Mutating a minibinder against an SF0329 family protein

The binder covers a mostly helical surface of an SF0329 family protein from Niallia circulans, where aromatic and aliphatic side chains lie among a few charged ones. The binder, a 94-residue miniprotein, meets it with its second and third helices. Every structure and binding effect here is a computed prediction, not an experimental finding.

Target sequence (possibly one domain of the protein): MYESEERQELVRASEEAEQSLLTANIMDSGYVYQSFLDYCSLSIDHALHSENEFIRAFAMFDRRIGKRRLSNIDRKTLNYPLISKFYQIRCQVEKMAKR

Starting binder: MKEELKELMKGFKEDEKDVEKYLKSKKVKNKKLKKILEIALAALKAFYKIAKDLLNDSDDEEDIKYIIIMMKILHNGVKLVKKRAEEEIEEAEQ

Here is the predicted structure of the unmutated complex.
């Protein structure tokens, strides 16, 4: 049974998102806690462009980011499956069209 | 899964109350810590609202799983912020 290339990419993206969740759930939570403290010390602009994927994930739900900025978020910011998933959730609850 | 999210939401309300208490305390004077507490409070409220909306409106179990994990992370991070605030209060009382 053959799966299309598009379906295979969706399965791989889902697996990468699950791996990120397992990592966050299983890893030494000290790193993740420090990421949260760092997020709390950043401007929203710096948080959105952080190299740290958890900081960017926290930023996706930050209310300082309104609908206009959400619709224009740089694709580089969303290039990690966990971040993309949280962006989708945020857009859903804000009742925005997904990109 | 929804039961676990509801339990986390209760913990978030307790965290909100604690952080609000620290922000009103005259014994917490460090400006950087106050800024961290303000952002932590905003984050607690934002995630709580998203969780509430998902409980009411979503049938997508994956969305709920992702939110649970991030809320667990945030809850644990807020514990560190609360510890720092309590240390400042303790020092002021000595």
């Amino acid at each position: 049974m053959y799966e299309s290339e598009e379906r295979q990419e969706l399965v791989r993206a889902s697996e990468e998102a699950e791996q990120s969740l397992l990592t966050a759930n299983i890893m030494d939570s000290g790193y993740v806690y420090q990421s949260f403290l760092d997020y709390c010390s950043l401007s929203i602009d710096h948080a959105l462009h952080s190299e740290n994927e958890f900081i960017r994930a926290f930023a996706m739900f930050d209310r300082r980011i309104g609908k206009r900025r959400l619709s224009n978020i740089d694709r580089k910011t969303l290039n990690y499956p966990l971040i993309s998933k949280f962006y989708q959730i945020r857009c859903q609850v804000e009742k925005m069209a997904k990109r | 899964m929804k039961e676990e999210l509801k339990e986390l939401m209760k913990g978030f309300k307790e965290d909100e109350k604690d952080v609000e208490k620290y922000l009103k305390s005259k014994k917490v004077k460090n400006k950087k810590l106050k800024k961290i507490l303000e952002i932590a409070l905003a984050a607690l409220k934002a995630f709580y609202k998203i969780a509430k909306d998902l409980l009411n409106d979503s049938d997508d179990e994956e969305d709920i799983k992702y939110i649970i994990i991030m809320m667990k992370i945030l809850h644990n991070g807020v514990k560190l912020v609360k510890k720092r605030a309590e240390e400042e209060i303790e020092e002021a009382e000595q």

All mutations are in the binder. Each design is built on and compared with the current lead, initially the starting binder.

Is the D63L, I67A design predicted to bind better or worse than the current lead? Worse. In the lead's third helix, Asp63 forms a salt bridge with target Lys85, and Ile67 rests on target Phe61. Leucine cannot pair with a charge and alanine has little reach, so either may hurt, though the design yields no reliable pose to check.

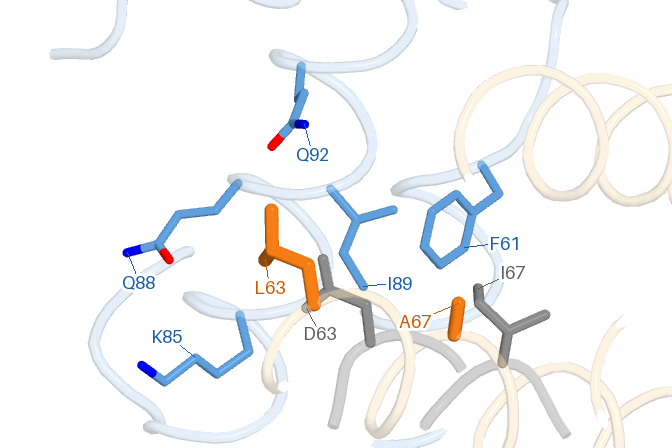
D63L and I67A near target Phe61, Lys85 and Ile89, with old side chains gray, new ones orange and target residues blue. Here and below, any dashes link polar atoms that lie close in one sampled model; the text goes by what most predictions agree on, which may be fewer bonds.

In what direction, if any, would K49R with I50M move predicted binding? Downward. In the second helix, Lys49 grazes target Arg63, while Ile50 sits against target Phe61 and Val93. Arginine keeps a positive charge near another, and flexible methionine may fit less snugly, but the complex is too uncertain to tell.

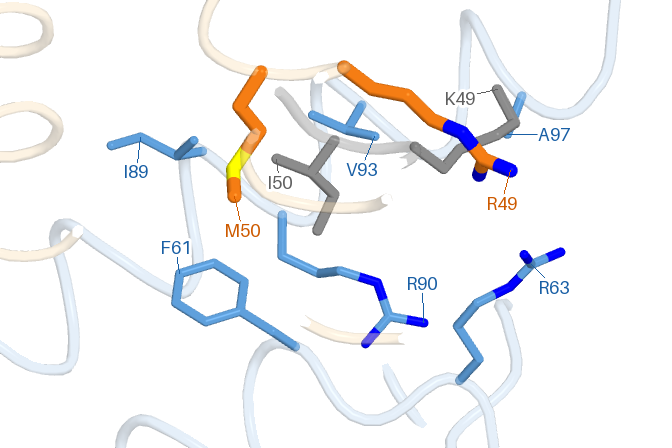
K49R and I50M near target Phe61, Arg63 and Val93.

What happens to modelled binding with L54W and E62R? It likely goes down. Leu54 lies against target Val93, whereas tryptophan only skims that area, suggesting a poor fit. Position 62 trades faint contact with target Ser14 and Lys85 for faint contact with target Val11. Binder Tyr66 gains a hydrogen bond, but Ile67 leaves target Phe61.

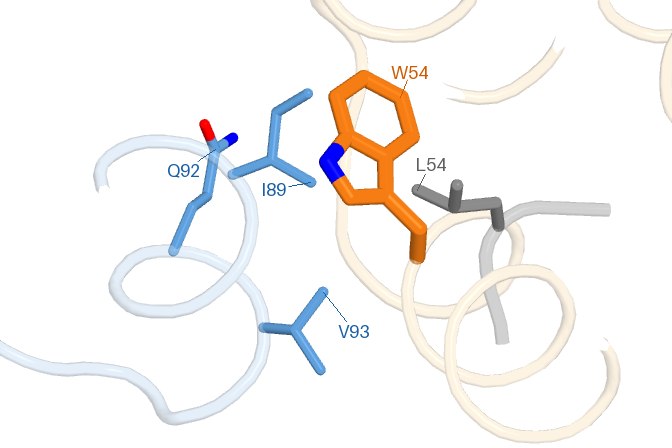
L54W near target Ile89, Gln92 and Val93.

Which way does predicted affinity move with I50M and L54W together? Downward. Met50 keeps target Val93 but exchanges Phe61 for Ile89, and Trp54 merely brushes target Gln92. Binder Ile67 also loses target Phe61, so the weaker cover of that ring may be the cost.

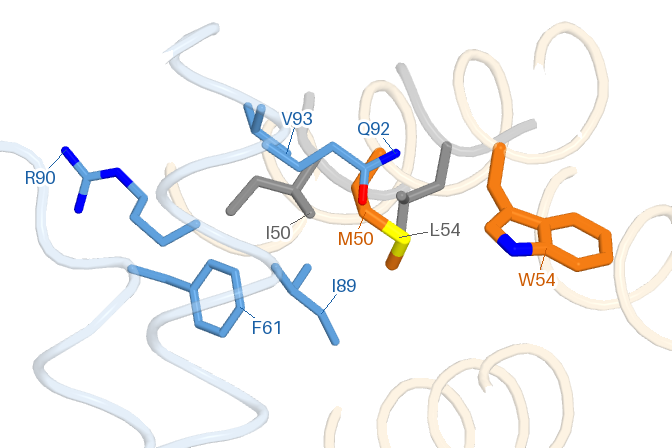
I50M and L54W near target Phe61, Ile89, Gln92 and Val93.

Would Y66I with I67T be expected to raise or lower binding? Lower it, most likely. Tyr66 spreads across target Ala17, Lys85 and Phe86, and Ile67 touches target Phe61. The replacements offer less nonpolar surface, a plausible cause, although no dependable pose emerges.

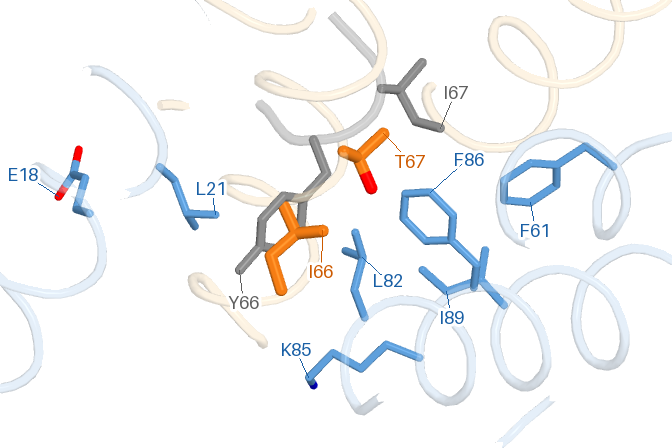
Y66I and I67T near target Phe61, Lys85 and Phe86.

Should I39Y with N76E bind better or worse? Worse; predicted binding drops. In the second helix, Ile39 contacts target Tyr39 and Cys40, while the new tyrosine contacts Cys40 and Arg64. In the third, Asn76 leans on target Tyr33, but glutamate finds no lasting partner, perhaps preferring water.

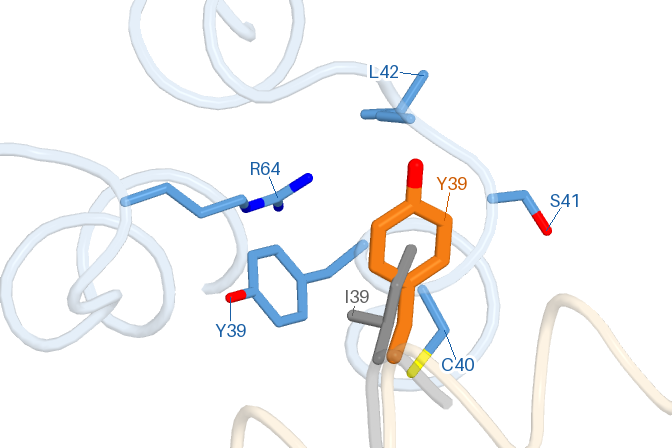
I39Y near target Tyr39, Cys40 and Arg64.

Where would S25N with L54F send computed binding? Downward. Ser25, in the first helix, has no steady hold on the target, so suspicion falls on replacing Leu54 with a ring beside target Val93. That agrees with the tryptophan designs, but no trustworthy pose confirms it.

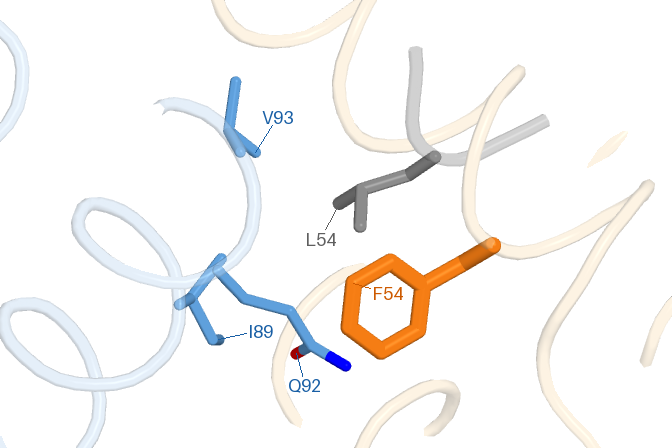
L54F near target Ile89, Gln92 and Val93.

What becomes of predicted binding with I39V and A43L? It likely stays put. Val39 keeps isoleucine's contacts with target Tyr39 and Cys40. Ala43 hardly reaches target Tyr39, whereas leucine meets it along with Phe36 and Phe58, and new hydrogen bonds appear elsewhere. The contacts do not explain why this brings no benefit, and the lead stands.

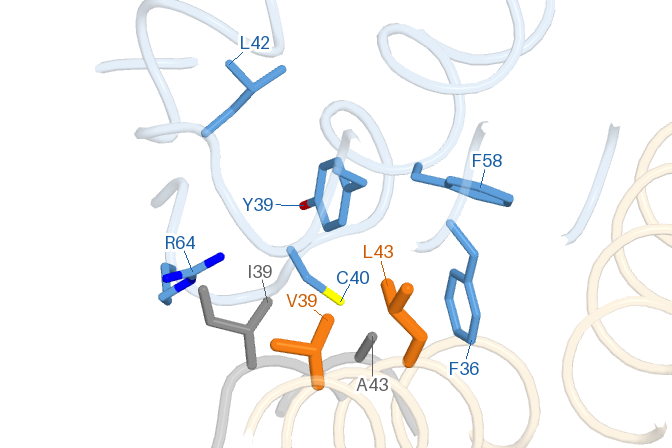
I39V and A43L near target Phe36, Tyr39, Cys40 and Phe58.

Which direction does predicted affinity take with M70L and V81R? Sharply downward. In the third helix, Met70 nestles among target Ala57, Phe58 and Phe86, and Val81 lightly touches target Phe36 and Leu37. Branched leucine may not fit where methionine does, and arginine brings charge to an oily patch. The binder cannot be placed with confidence, so both remain inferences.

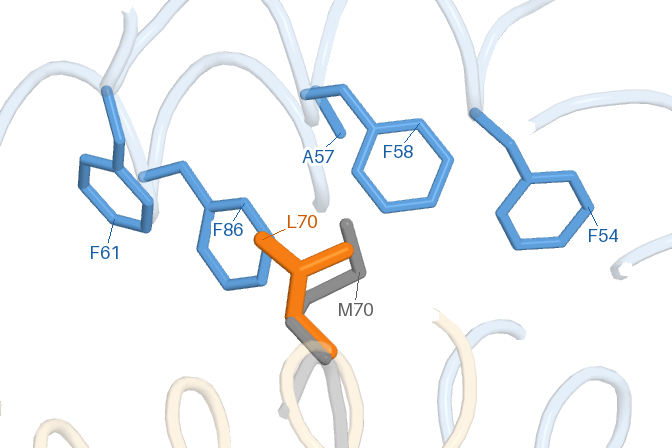
M70L, laid onto the earlier design's pose, near target Ala57, Phe58 and Phe86.

Are I36Y and L80F expected to raise or lower binding? Lower it, most likely. Tyr36 keeps isoleucine's contact with target Cys40 and adds Leu37, while Phe80 keeps leucine's contact with target Tyr33 but gives up Leu37. This exchange does not clearly explain the decline.

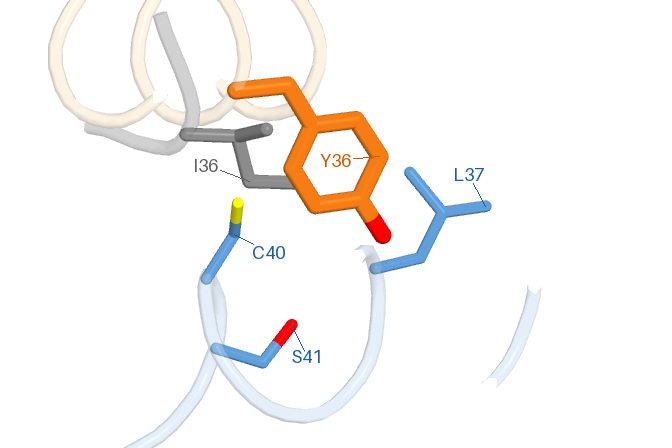
I36Y near target Leu37, Cys40 and Ser41.

Does F47L with D57N bind better or worse in the model? Better; predicted binding improves. Leu47 meets target Phe61 as phenylalanine did, and neither residue at 57 holds a steady contact. Elsewhere, binder Met70 gains target Phe61, Tyr66 gains target Leu82 and Val81 settles on target Phe36, though Ile73 leaves target Val32. The smaller leucine may let the helices seat more closely. Both mutations enter the current lead.

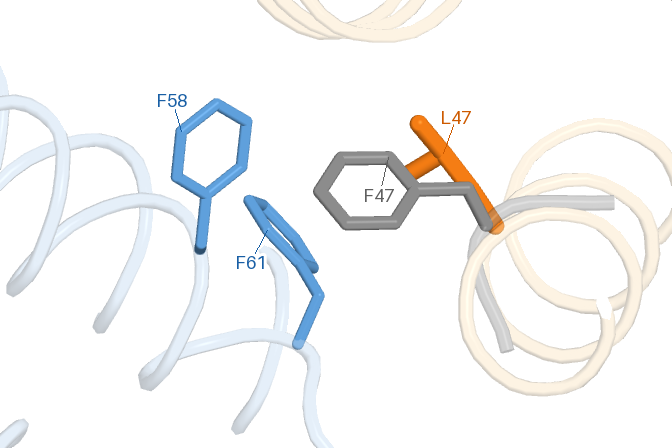
F47L near target Phe58 and Phe61.

In what direction, if any, would I50T with D53K move predicted binding? Upward. Thr50, branched like isoleucine but smaller, retains target Phe61 and Val93, and Lys53 rests on Val93 as aspartate did. Binder Leu54, Ile73 and Leu74 pick up target Val93, Phe86 and Phe58 respectively, and Lys49 moves away from the like charge of target Arg63. The benefit may come from this resettling, and both mutations are carried forward.

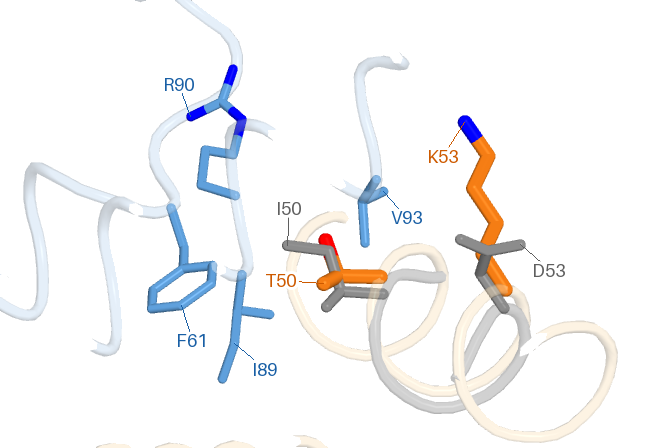
I50T and D53K near target Phe61, Ile89 and Val93.

What happens to computed binding with A40N and Y66F? It likely falls a long way. In the current lead, Ala40 sits on target Phe36 and Tyr66 hydrogen-bonds to target Gln19. Asn40 instead bonds to target Tyr33, while Phe66 keeps its packing but lacks the hydroxyl to bond with Gln19. The pose shifts, pulling binder Ile36 and Ala46 off their partners. Either mutation could be responsible.

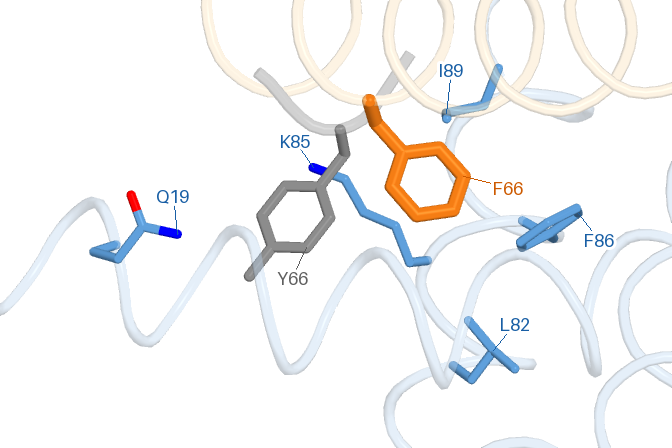
Y66F near target Gln19, Leu82, Lys85 and Phe86.

Which way does predicted affinity go with Y66K and L80A? Far downward. Tyr66 covers target Leu82, Lys85 and Phe86, and Leu80 lies on target Tyr33. Lysine would put a like charge near target Lys85, and alanine would cover less of Tyr33, but no credible pose is available to test either idea.

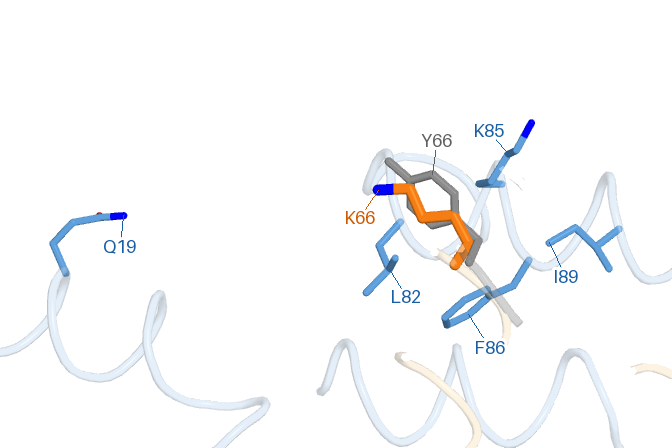
Y66K near target Gln19, Leu82, Lys85 and Phe86.

Would I67A with N76D be expected to raise or lower binding? Lower it greatly, most likely. Ala67 no longer reaches target Phe61. Asp76 still touches target Val32 but loses asparagine's hydrogen bond to the backbone of target Ile26, perhaps because a carboxylate cannot donate one. Packing against target Phe86, Ile89 and Val93 also thins.

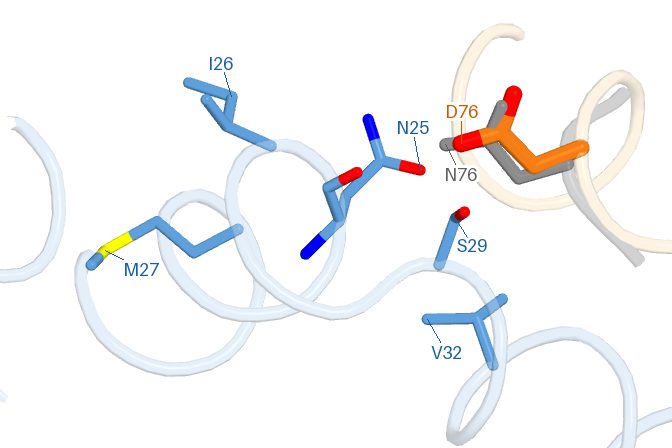
N76D near target Ile26, Ser29 and Val32.

Is I39F with R84V predicted to bind better or worse? Much worse. Where Ile39 touches target Cys40, phenylalanine adds Phe36, Tyr39 and Arg64. Valine, however, cannot make the hydrogen bond from binder Arg84 to target Tyr33, and binder Ile73 and Asn76 lose packing. The wider contact at 39 apparently does not offset these losses.

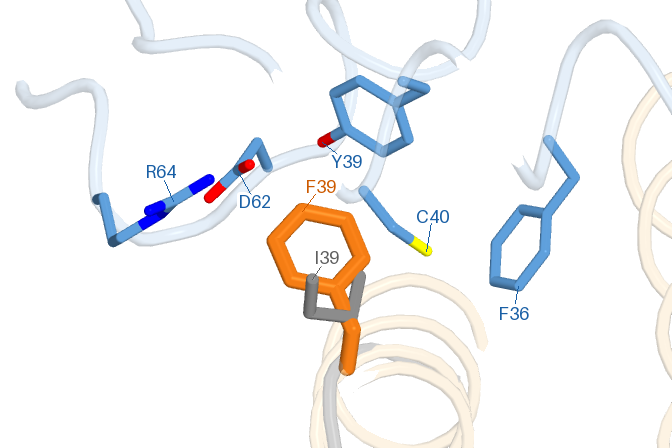
I39F, with the old binder laid onto the new pose, near target Phe36, Tyr39, Cys40 and Arg64.

How would I39L with M70G move modelled binding? Steeply downward. Leu39 keeps target Cys40 and adds Tyr39. Met70 had filled the space among target Ala57, Phe58, Phe61 and Phe86, while glycine scarcely touches Phe86, and binder Arg84 loses its hydrogen bond. The emptied pocket, with glycine's tendency to weaken helices, is the likelier cause.

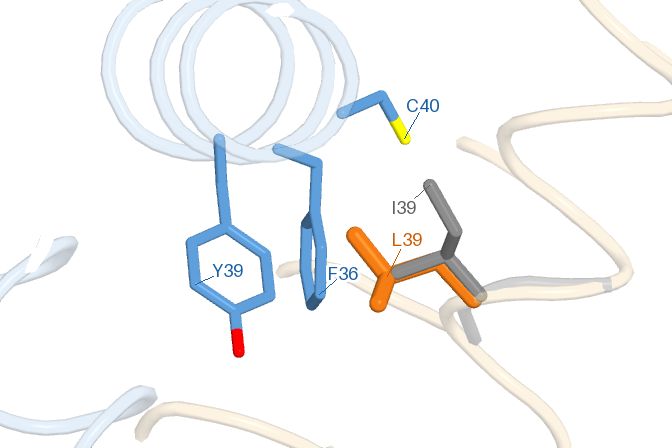
I39L, with the old binder laid onto the new pose, near target Phe36, Tyr39 and Cys40.

What happens to predicted binding with L47R and I73Y? It likely drops a great deal. Arg47 keeps leucine's contact with target Phe61 and adds a hydrogen bond to the backbone of target Phe58. Tyr73 retains target Phe54, Phe58 and Phe86, trading Ile26 for Asn25 and Leu82. These contacts do not explain the drop, though burying charged or polar groups among aromatic rings may be costly.

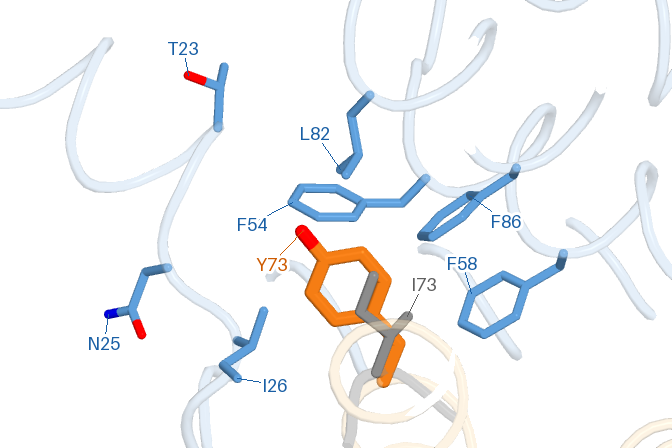
I73Y near target Ile26, Phe54, Phe58 and Phe86.

Which direction does predicted affinity move with I39R and N76I? Upward. Ile76 gives up asparagine's hydrogen bond to target Ile26 but lies against target Ser29 and Val32, where a nonpolar side chain plausibly suits. Arg39 keeps target Cys40 and adds Arg64, despite their like charges, while binder Ile73 and Val81 each shed some packing. Neither mutation can be credited alone, and both join the lead.

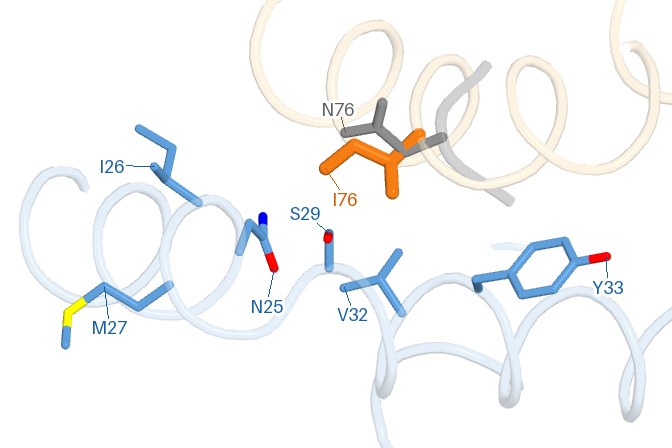
N76I near target Ile26, Ser29, Val32 and Tyr33.

The best design overall carries I39R, F47L, I50T, D53K, D57N and N76I. It has a confidently modelled interface and is predicted to bind far better than the starting binder.

Final binder: MKEELKELMKGFKEDEKDVEKYLKSKKVKNKKLKKILERALAALKALYKTAKKLLNNSDDEEDIKYIIIMMKILHIGVKLVKKRAEEEIEEAEQ

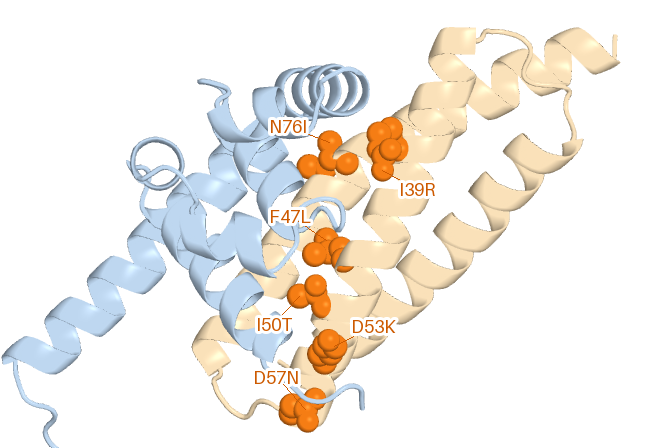
The whole final complex, with the target pale blue, the binder pale orange and side chains that differ from the start as orange spheres.

Because mutations come in pairs, the preferences at single positions are inferences. The predictions favor nonpolar cover of the target's aromatic core, Phe36, Phe58, Phe61 and Phe86, by binder Leu47, Ile67, Met70, Ile73 and Leu74. Beside it they favor Tyr66, with both ring and hydroxyl, and compact Thr50 and Leu54 against target Val93. Toward the edges, they favor keeping Asp63 paired with target Lys85, keeping Leu80 and Arg84 on target Tyr33, and placing isoleucine at 76 against target Val32. Position 39 tolerates valine or arginine.

The predictions disfavor shrinking binder position 67 or 70, rings at 54, acids at 76, and charged or polar groups pushed into the aromatic core. Above all, they favor side chains that let both helices seat well, since a residue that merely touches more of the target often comes with no predicted gain.